This site asks a binder to cover greasy side chains while also satisfying backbone groups and charges close beside them. On the target, a prolyl-tRNA synthetase associated domain-containing protein from Senegalia massiliensis, strands carrying leucine, isoleucine and phenylalanine lie among loops and helices, with lysines and glutamates scattered around them. Burying nonpolar surface generally pays, but burying a polar group without a partner costs energy.

Target sequence: MKTEEKVYEVLEEMNIEYELIEHPEVFTIEEARKYTSEEGIKNLFLTNKKKNKFFLVLINEDTKMDIKSFEEYIGEKRIKFANEKYLEEKMNTKPGAVSLFGLLNNEEKDIQVYLDTNIAKKEEVTFHPNNNTKTIIIKTGDMYKFLKELGYDYKFISI

Starting sequence of the 92-residue helical minibinder: QNMYEKIRRILIRFMRYLGYSESQIEFFLQFFDYDNGNLEEFSDEDKEDLLAILANFLTPSQIRQLMREFKKNLGGEEFEKFYKVFEREFLR

Modelled complex:
Amino acid sequence: MKTEEKVYEVLEEMNIEYELIEHPEVFTIEEARKYTSEEGIKNLFLTNKKKNKFFLVLINEDTKMDIKSFEEYIGEKRIKFANEKYLEEKMNTKPGAVSLFGLLNNEEKDIQVYLDTNIAKKEEVTFHPNNNTKTIIIKTGDMYKFLKELGYDYKFISI
Amino acid sequence: QNMYEKIRRILIRFMRYLGYSESQIEFFLQFFDYDNGNLEEFSDEDKEDLLAILANFLTPSQIRQLMREFKKNLGGEEFEKFYKVFEREFLR
Repeated sequence: MKTEEKVYEVLEEMNIEYELIEHPEVFTIEEARKYTSEEGIKNLFLTNKKKNKFFLVLINEDTKMDIKSFEEYIGEKRIKFANEKYLEEKMNTKPGAVSLFGLLNNEEKDIQVYLDTNIAKKEEVTFHPNNNTKTIIIKTGDMYKFLKELGYDYKFISI
Repeated sequence: QNMYEKIRRILIRFMRYLGYSESQIEFFLQFFDYDNGNLEEFSDEDKEDLLAILANFLTPSQIRQLMREFKKNLGGEEFEKFYKVFEREFLR
């Protein structure tokens, strides 16, 4: 089992500086914005029709994604969200806590990572460390470092 | 009105309540709408697909509140069918 403490430990082992913001559990987006001003990133955990390939797609909050264009780009006919069973099995992730840090629990290394090109324009990115009362802020370059050191090859998408 | 349309309307209202922008709601709905809006019955697979979408966007507390909105706004029989799938997928 990988806890939020494991996230911090790994970031420190990789020499990735991070800011940790602690806040109460928030229900609405307006409430959440009282504690962080950073524009969010959507973390989408997707699967194909056969449920034998898995994708983690990181897109900027305001980026629109054309599902059919994405399917064509990756060569899949029907993309669905991976359900709660796969969130747990593949990333040990609870609903609403899908993030890059779930990859620490993906021992099979069988998740293909896609990054929205708009993320490359940001100086910093934010993620929840499997805890909706905490927010981690890291430099965008350190997000790439994290993926590389974990052994994930990632691809940029512009869709 | 069919079940798809009822649920879609509830989802839009709930996401607005949570403070999602119209573009964010449109993004969410493209996944919900992808199987097209022709469903006369909201099958167990359709319910499972919706719950998968919700798990990627909403916290457990938000999902529980959404279930309360479904209970309030769907017929009792329709809600009970949906709740059985939700209970199976989330409350074990």

All structures and binding changes here were computed from modelled interfaces, and none was measured. Each step applied several swaps to the working design, the best one up to that point. Residues belong to the binder unless marked as the target's.

## Step 1

Q30->Y, A52->F and T59->Y made the modelled interaction weaker and were dropped. On helix 2, Y30 still touched target I67 but lost the glutamine's hydrogen bonds to the backbone of target M65 and I67. On helix 3, F52 spread as far as target L87 and P95, while loop residue Y59 reached target V26. N56 also lost its bonds to the target backbone, so the added surface may not have repaid the polar losses.

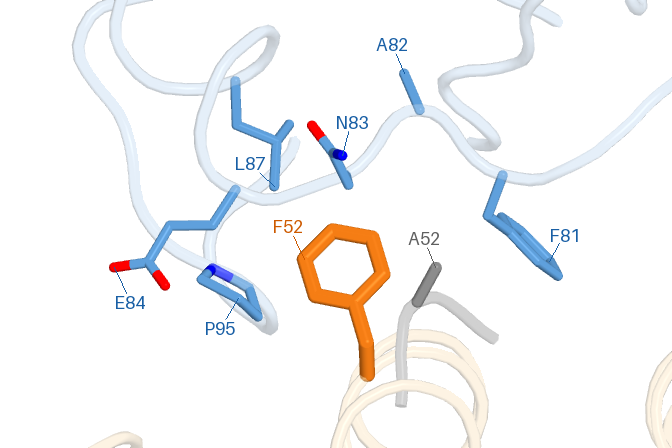
A52->F with target F81, N83, L87 and P95, showing the old side chain in gray, the new one in orange and target residues in blue. In every panel, a dashed line is a polar contact in that particular model; the text follows the consensus of the predictions, so the two can differ.

## Step 2

Together, Y34->L, D35->E, N56->L and E89->P were predicted to be very harmful and were discarded. No reliable pose emerged. Previously, Y34 had hydrogen-bonded to target E71, D35 had paired with target R78, and N56 had bonded to the backbone of target F45 and A82. A leucine side chain cannot make such bonds, and proline could have disturbed helix 5, but no single cause was isolated.

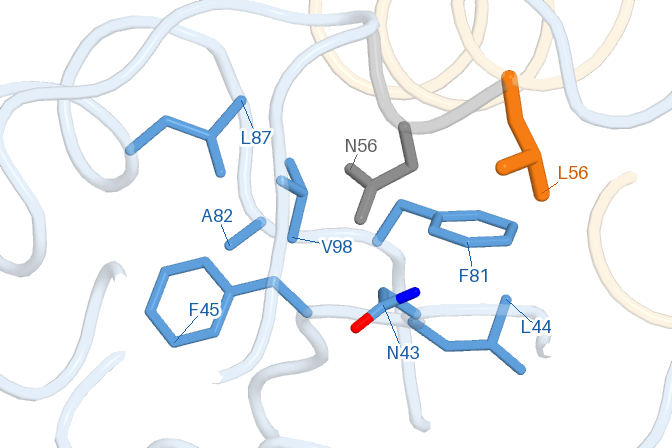
N56->L among target N43, F45, F81 and A82.

## Step 3

With Q24->G, Q30->R, A55->D and E89->Y, the modelled interaction got weaker, so the starting design stayed. G24 lost the hydrogen bond to target E61, and R30 only grazed target I67. D55 gave up the backbone bond to target G96 and brought its negative charge near target E84, a likely repulsion. The binder shifted, and Y17 and L18 on helix 1 left target F27.

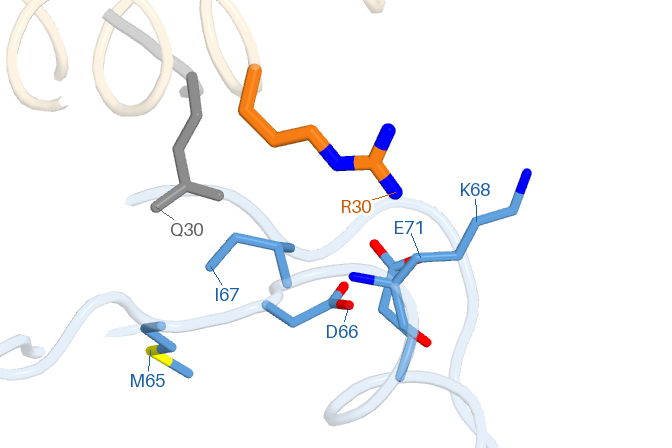
Q30->R near target M65, D66 and I67.

## Step 4

F27->L and S61->P were predicted to be harmless but brought no gain and were not kept. On helix 2, F27 had rested against target K42, L44, I59 and M65. Leucine met target L44, M65 and I67, suggesting that a smaller hydrophobe could serve. P61 on helix 4 lost the serine's hydrogen bond to target E25 without an evident net cost.

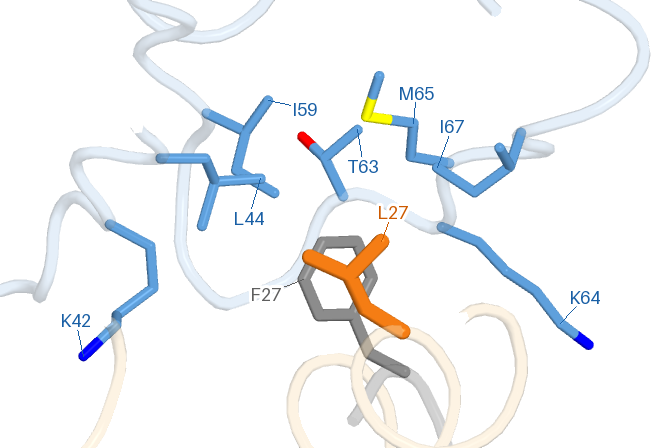
F27->L with target K42, L44, I59, M65 and I67.

## Step 5

L18->F, D49->L, L58->V and S61->K left the modelled interaction much weaker and were rejected. The variant could not be placed with confidence. L18 and L58 had made backbone hydrogen bonds to target I29 and G96, respectively, and D49 had formed a salt bridge with target K80. Removing that charge was one plausible cost, and placing valine in the loop at 58 was another.

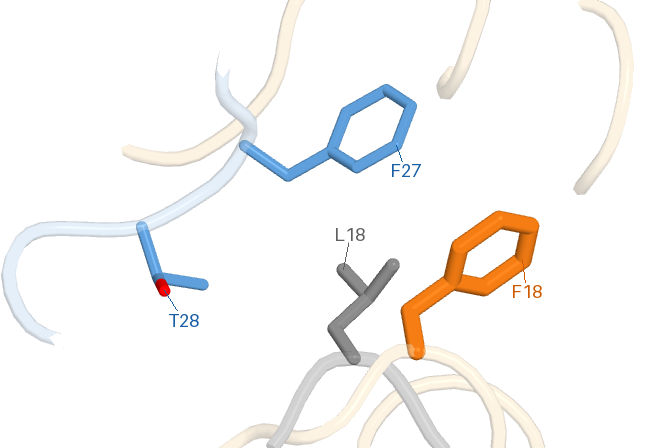
L18->F beside target F27 and T28.

## Step 6

Pairing F27->L with Y34->W left the modelled interaction about level, and neither was adopted. L27 retained only target M65. W34 made no lasting contact, whereas tyrosine had lain against target K68, E71 and R78. New contacts from F31 to target L46 and from E45 to target R78 may have compensated.

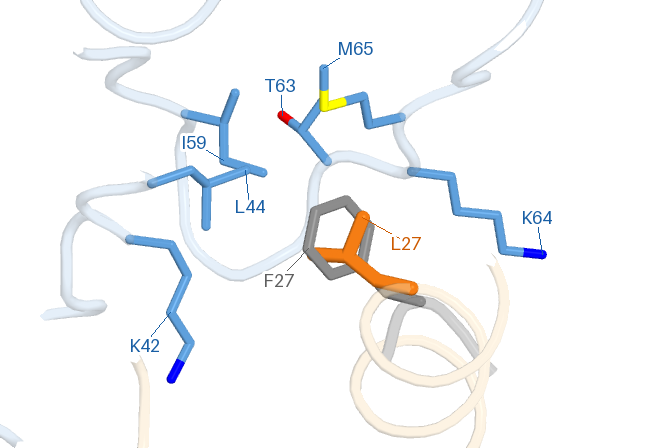
F27->L near target K42, L44, I59 and M65.

## Step 7

After Q24->R and I53->M, the modelled interaction got stronger, and both entered the working design. On helix 2, arginine turned a hydrogen bond with target E61 into a salt bridge. On helix 3, methionine leaned on target F81 as isoleucine had. The charge pair was the more visible explanation, although a better fit of the flexible methionine could also have contributed.

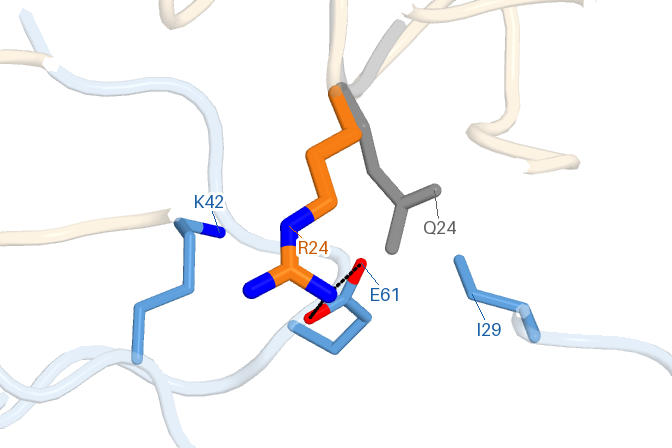
Q24->R with target I29, K42 and E61.

## Step 8

The set Y17->H, L18->Q and A55->Y was predicted to be harmless, with no advantage to carry forward. Positions 17 and 18 let go of target F27, and Y55 stayed against target P95 without the backbone bond to target G96. As the binder moved, R24 traded target E61 for target E30. The contacts did not explain why so much change cost so little.

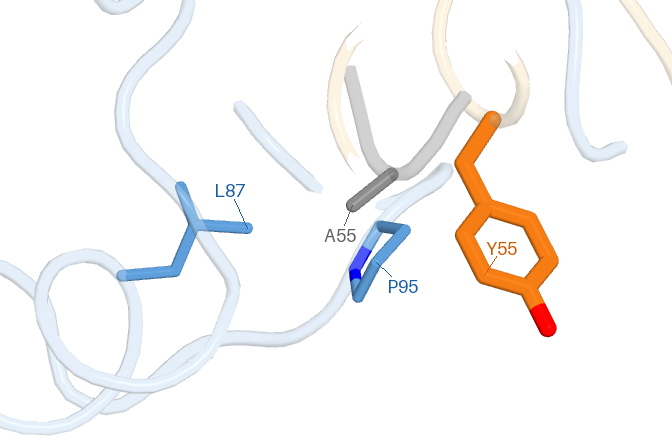
A55->Y next to target L87 and P95.

## Step 9

A55->M with S61->V was predicted to be harmful, and the pair was set aside. M55 kept contact with target P95 but lost the bond to target G96, and V61 could not replace the serine's bond to target E25. The pose moved, separating N56 from the backbone of target F45. Bulk at 55 may have displaced helix 3, although step 8 showed that a shift need not bring a net loss.

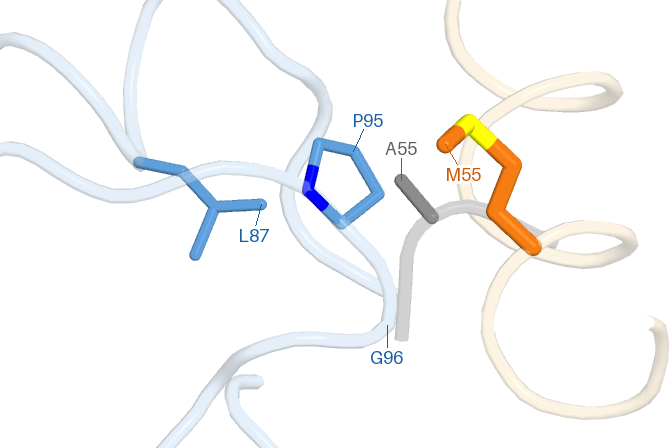
A55->M with target L87, P95 and G96.

## Step 10

F31->Q, A55->E, P60->V and Q65->M made the modelled interaction far weaker and were abandoned. With no dependable pose, only the old contacts offered clues. F31 had joined helix 2 to target M65, I67 and F81, a nonpolar patch probably ill suited to glutamine. A55 and P60 had both touched target P95, and Q65 had touched target F27, so the damage may have been shared.

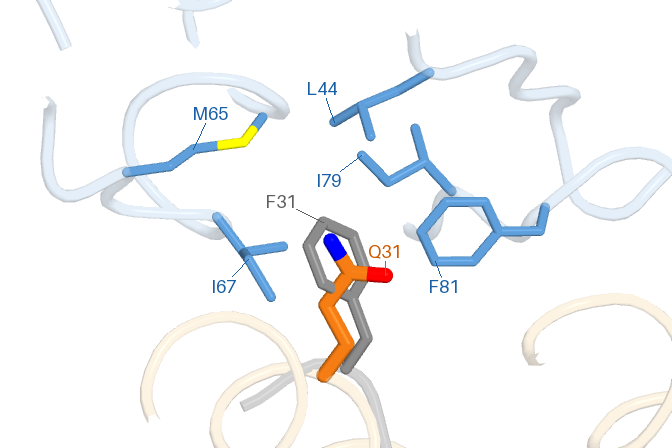
F31->Q laid onto the earlier design's pose, with target L44, M65, I67 and F81.

## Step 11

For L18->A, Y34->P, D49->A and L58->A, the predicted effect was very harmful, and none was retained. A18 lost the backbone bond to target I29, P34 lost all the tyrosine's steady contacts, and A49 no longer paired with target K80. A58 preserved its backbone bond to target G96. Since lost contacts at 34 had been tolerated in step 6, proline distorting helix 2 or the missing charge at 49 seemed likelier causes.

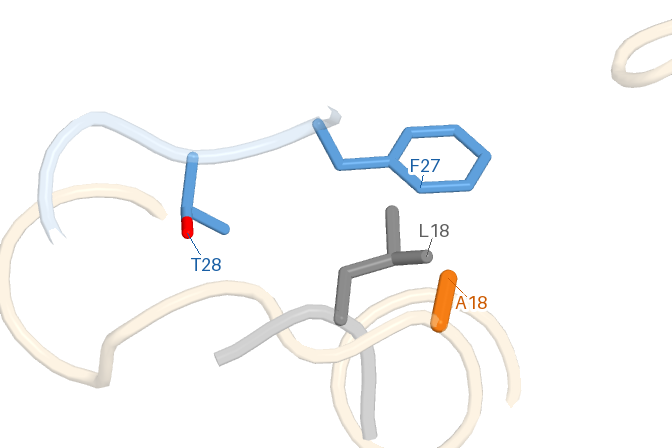
L18->A beside target F27 and T28.

## Step 12

Swapping F31->D and D49->E gave a weaker modelled interaction, leaving the working design as it was. E49 maintained the salt bridge to target K80, though E45 lost its own. D31 still touched target I67 and F81 and gained a salt bridge to target R78, but lost target M65. A carboxylate against this greasy patch probably cost more than the new pairing returned.

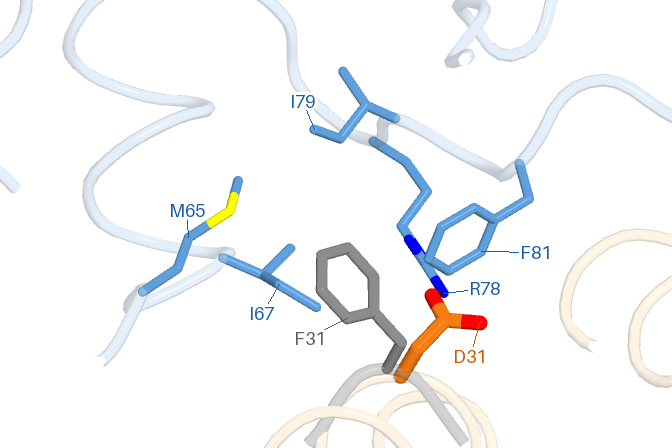
F31->D among target M65, I67, R78 and F81.

## Step 13

R24->I, D35->W, A52->Q and L58->Q were predicted to be strongly harmful and went no further. The new pose was too uncertain to read. The swaps removed the charges that had paired with target E61 and R78, enlarged the alanine beside target F81 and N83, and altered the loop bonded to target G96. Their effects could not be separated.

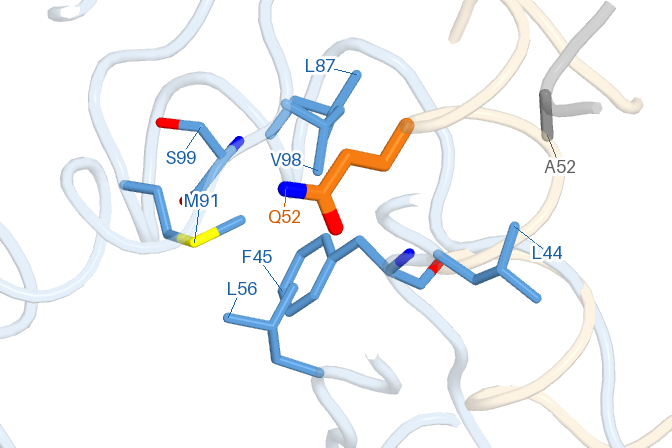
A52->Q laid onto the earlier design's pose, with target L44, F45, L87 and V98.

## Step 14

M15->L, Y17->A, D35->L and Q62->E were predicted to be helpful, and all joined the working design. On helix 2, L35 exchanged the salt bridge with target R78 for a backbone hydrogen bond to it and nonpolar contact with target F81. A17 and E62 released target F27, while position 15 had no steady contact before or after. Extra cover for target F81 may have helped, but the contacts did not settle the matter.

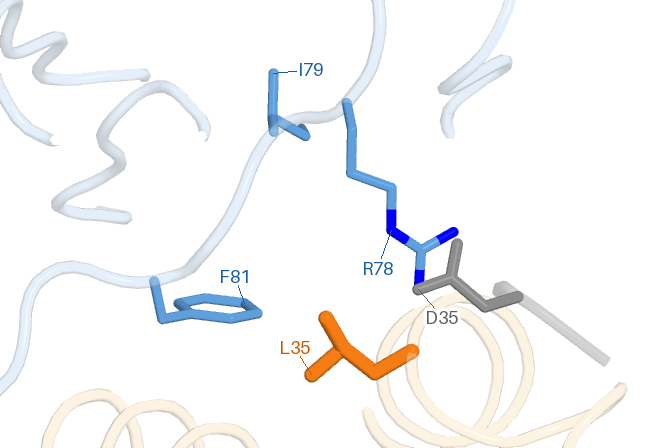
D35->L with target R78, I79 and F81, the old binder laid onto the new pose.

## Step 15

With R16->M, E45->D and E89->V, the modelled interaction was essentially unchanged, and the swaps were left out. The shorter D45 on helix 3 no longer reached target K80, suggesting that this salt bridge was dispensable. Position 16 remained off the interface, and position 89 only brushed the target in either form.

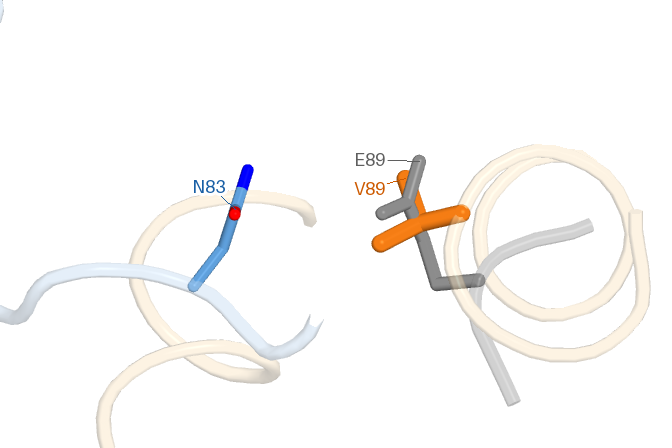
E89->V near target N83.

## Step 16

Q30->N, N56->Q and Q65->A came out as harmless in the prediction and were not taken up. N30 held the backbone bond to target M65 but lost the one to target T63. Q56 preserved the asparagine's hydrogen bonds and added contact with target F45 and V98, so either amide appeared to fit. Position 65 stayed marginal.

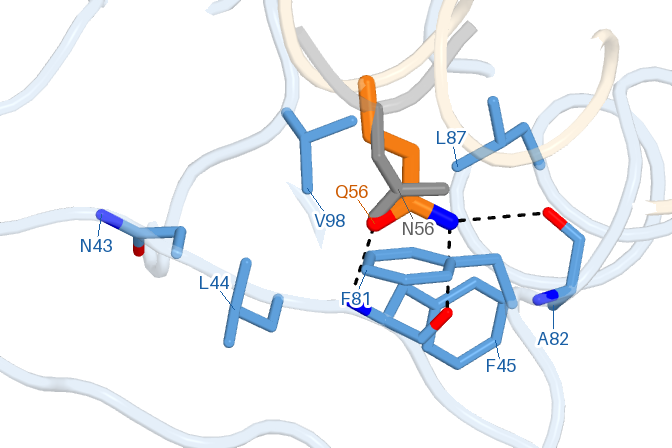
N56->Q with target F45, F81, A82 and V98.

## Step 17

Combining N56->Q with S61->L barely moved the modelled interaction, and the working design stood. Q56 again bonded to the backbone of target F45 and A82. L61 settled against target V26, F27 and T28, a loop that serine had only skimmed. That added surface brought no predicted benefit.

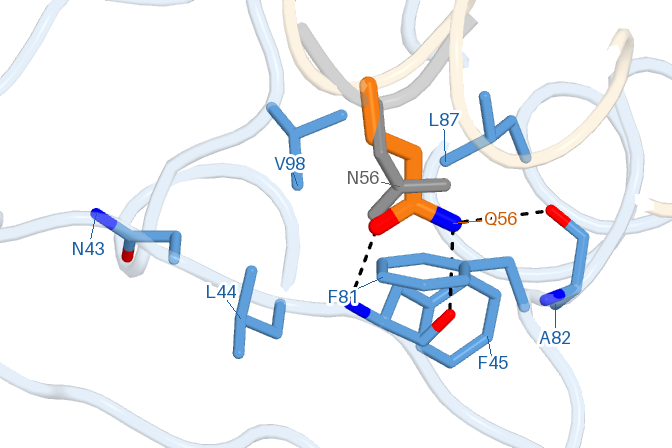
N56->Q among target N43, L44, F45 and F81.

## Step 18

Q30->N, L35->S and P60->L made the modelled interaction stronger and were kept. N30 retained the bond to target M65, S35 lost the leucine's contacts, and L60 drew back from target P95. These local changes did not explain the gain, and they showed that leucine at 35 was not required. An indirect adjustment was possible, since F27 regained target L44, N56 bonded to the backbone of target N43 in place of target A82, and E89 bonded to target N83.

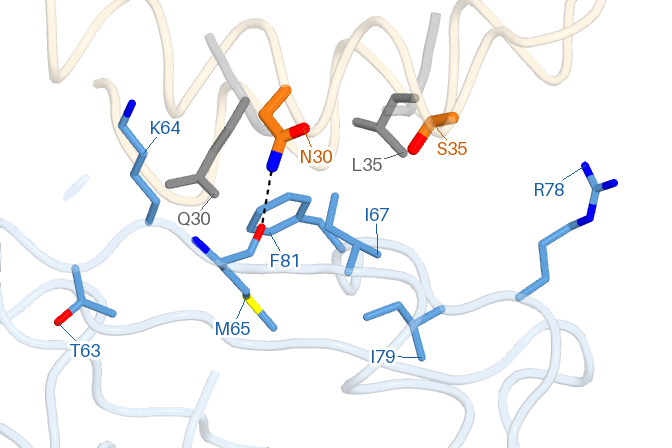
Q30->N and L35->S with target T63, M65, I67, R78 and F81.

## The final design and what the target favors

The best design came from step 18 and carried M15->L, Y17->A, Q24->R, Q30->N, D35->S (by way of leucine), I53->M, P60->L and Q62->E. Its modelled interaction was far stronger than at the start, and its interface was predicted with confidence.

Final sequence: QNMYEKIRRILIRFLRALGYSESRIEFFLNFFDYSNGNLEEFSDEDKEDLLAMLANFLTLSEIRQLMREFKKNLGGEEFEKFYKVFEREFLR

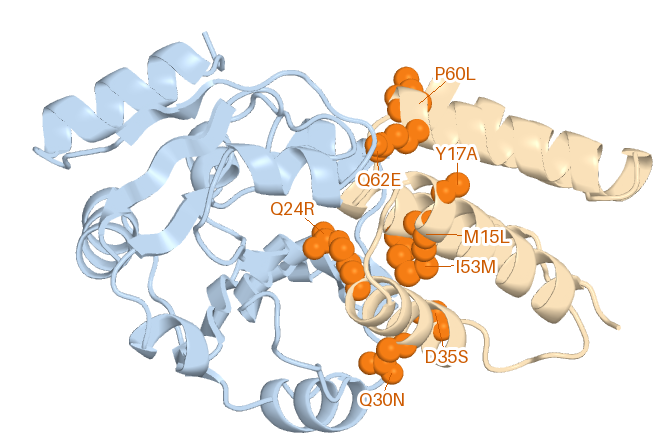
The whole final complex, with the target in pale blue, the binder in pale orange and side chains that differ from the start as orange spheres.

The predictions favor a nonpolar face on helices 2 and 3, with F27, F31, M53 and F57 covering the patch around target L44, I67 and F81. Leucine was tolerated at 27, whereas both sets that made 31 polar fared poorly. Beside this face they favor amides that bond to the target backbone, with asparagine or glutamine at 30 and 56. They also favor alanine at 52 and 55 and leucine at 58, with the backbones of 55 and 58 meeting target G96. Larger residues at 55 lost that bond wherever a pose could be read.

At the rim, the predictions favor complementary charges: arginine at 24 for target E61, an acid at 49 for target K80, and, in the final model, R92 for target E84 and E88. Y34 and F90 added cover near target I67 and P95, respectively, while contacts with target F27 and the salt bridge to target R78 proved expendable. The changes to avoid appear to be a charge in the greasy center, loss of the amide at 56 or the acid at 49, an acid at 55, and proline at 34. Because every swap was made alongside others, these preferences remain inferences from combined changes.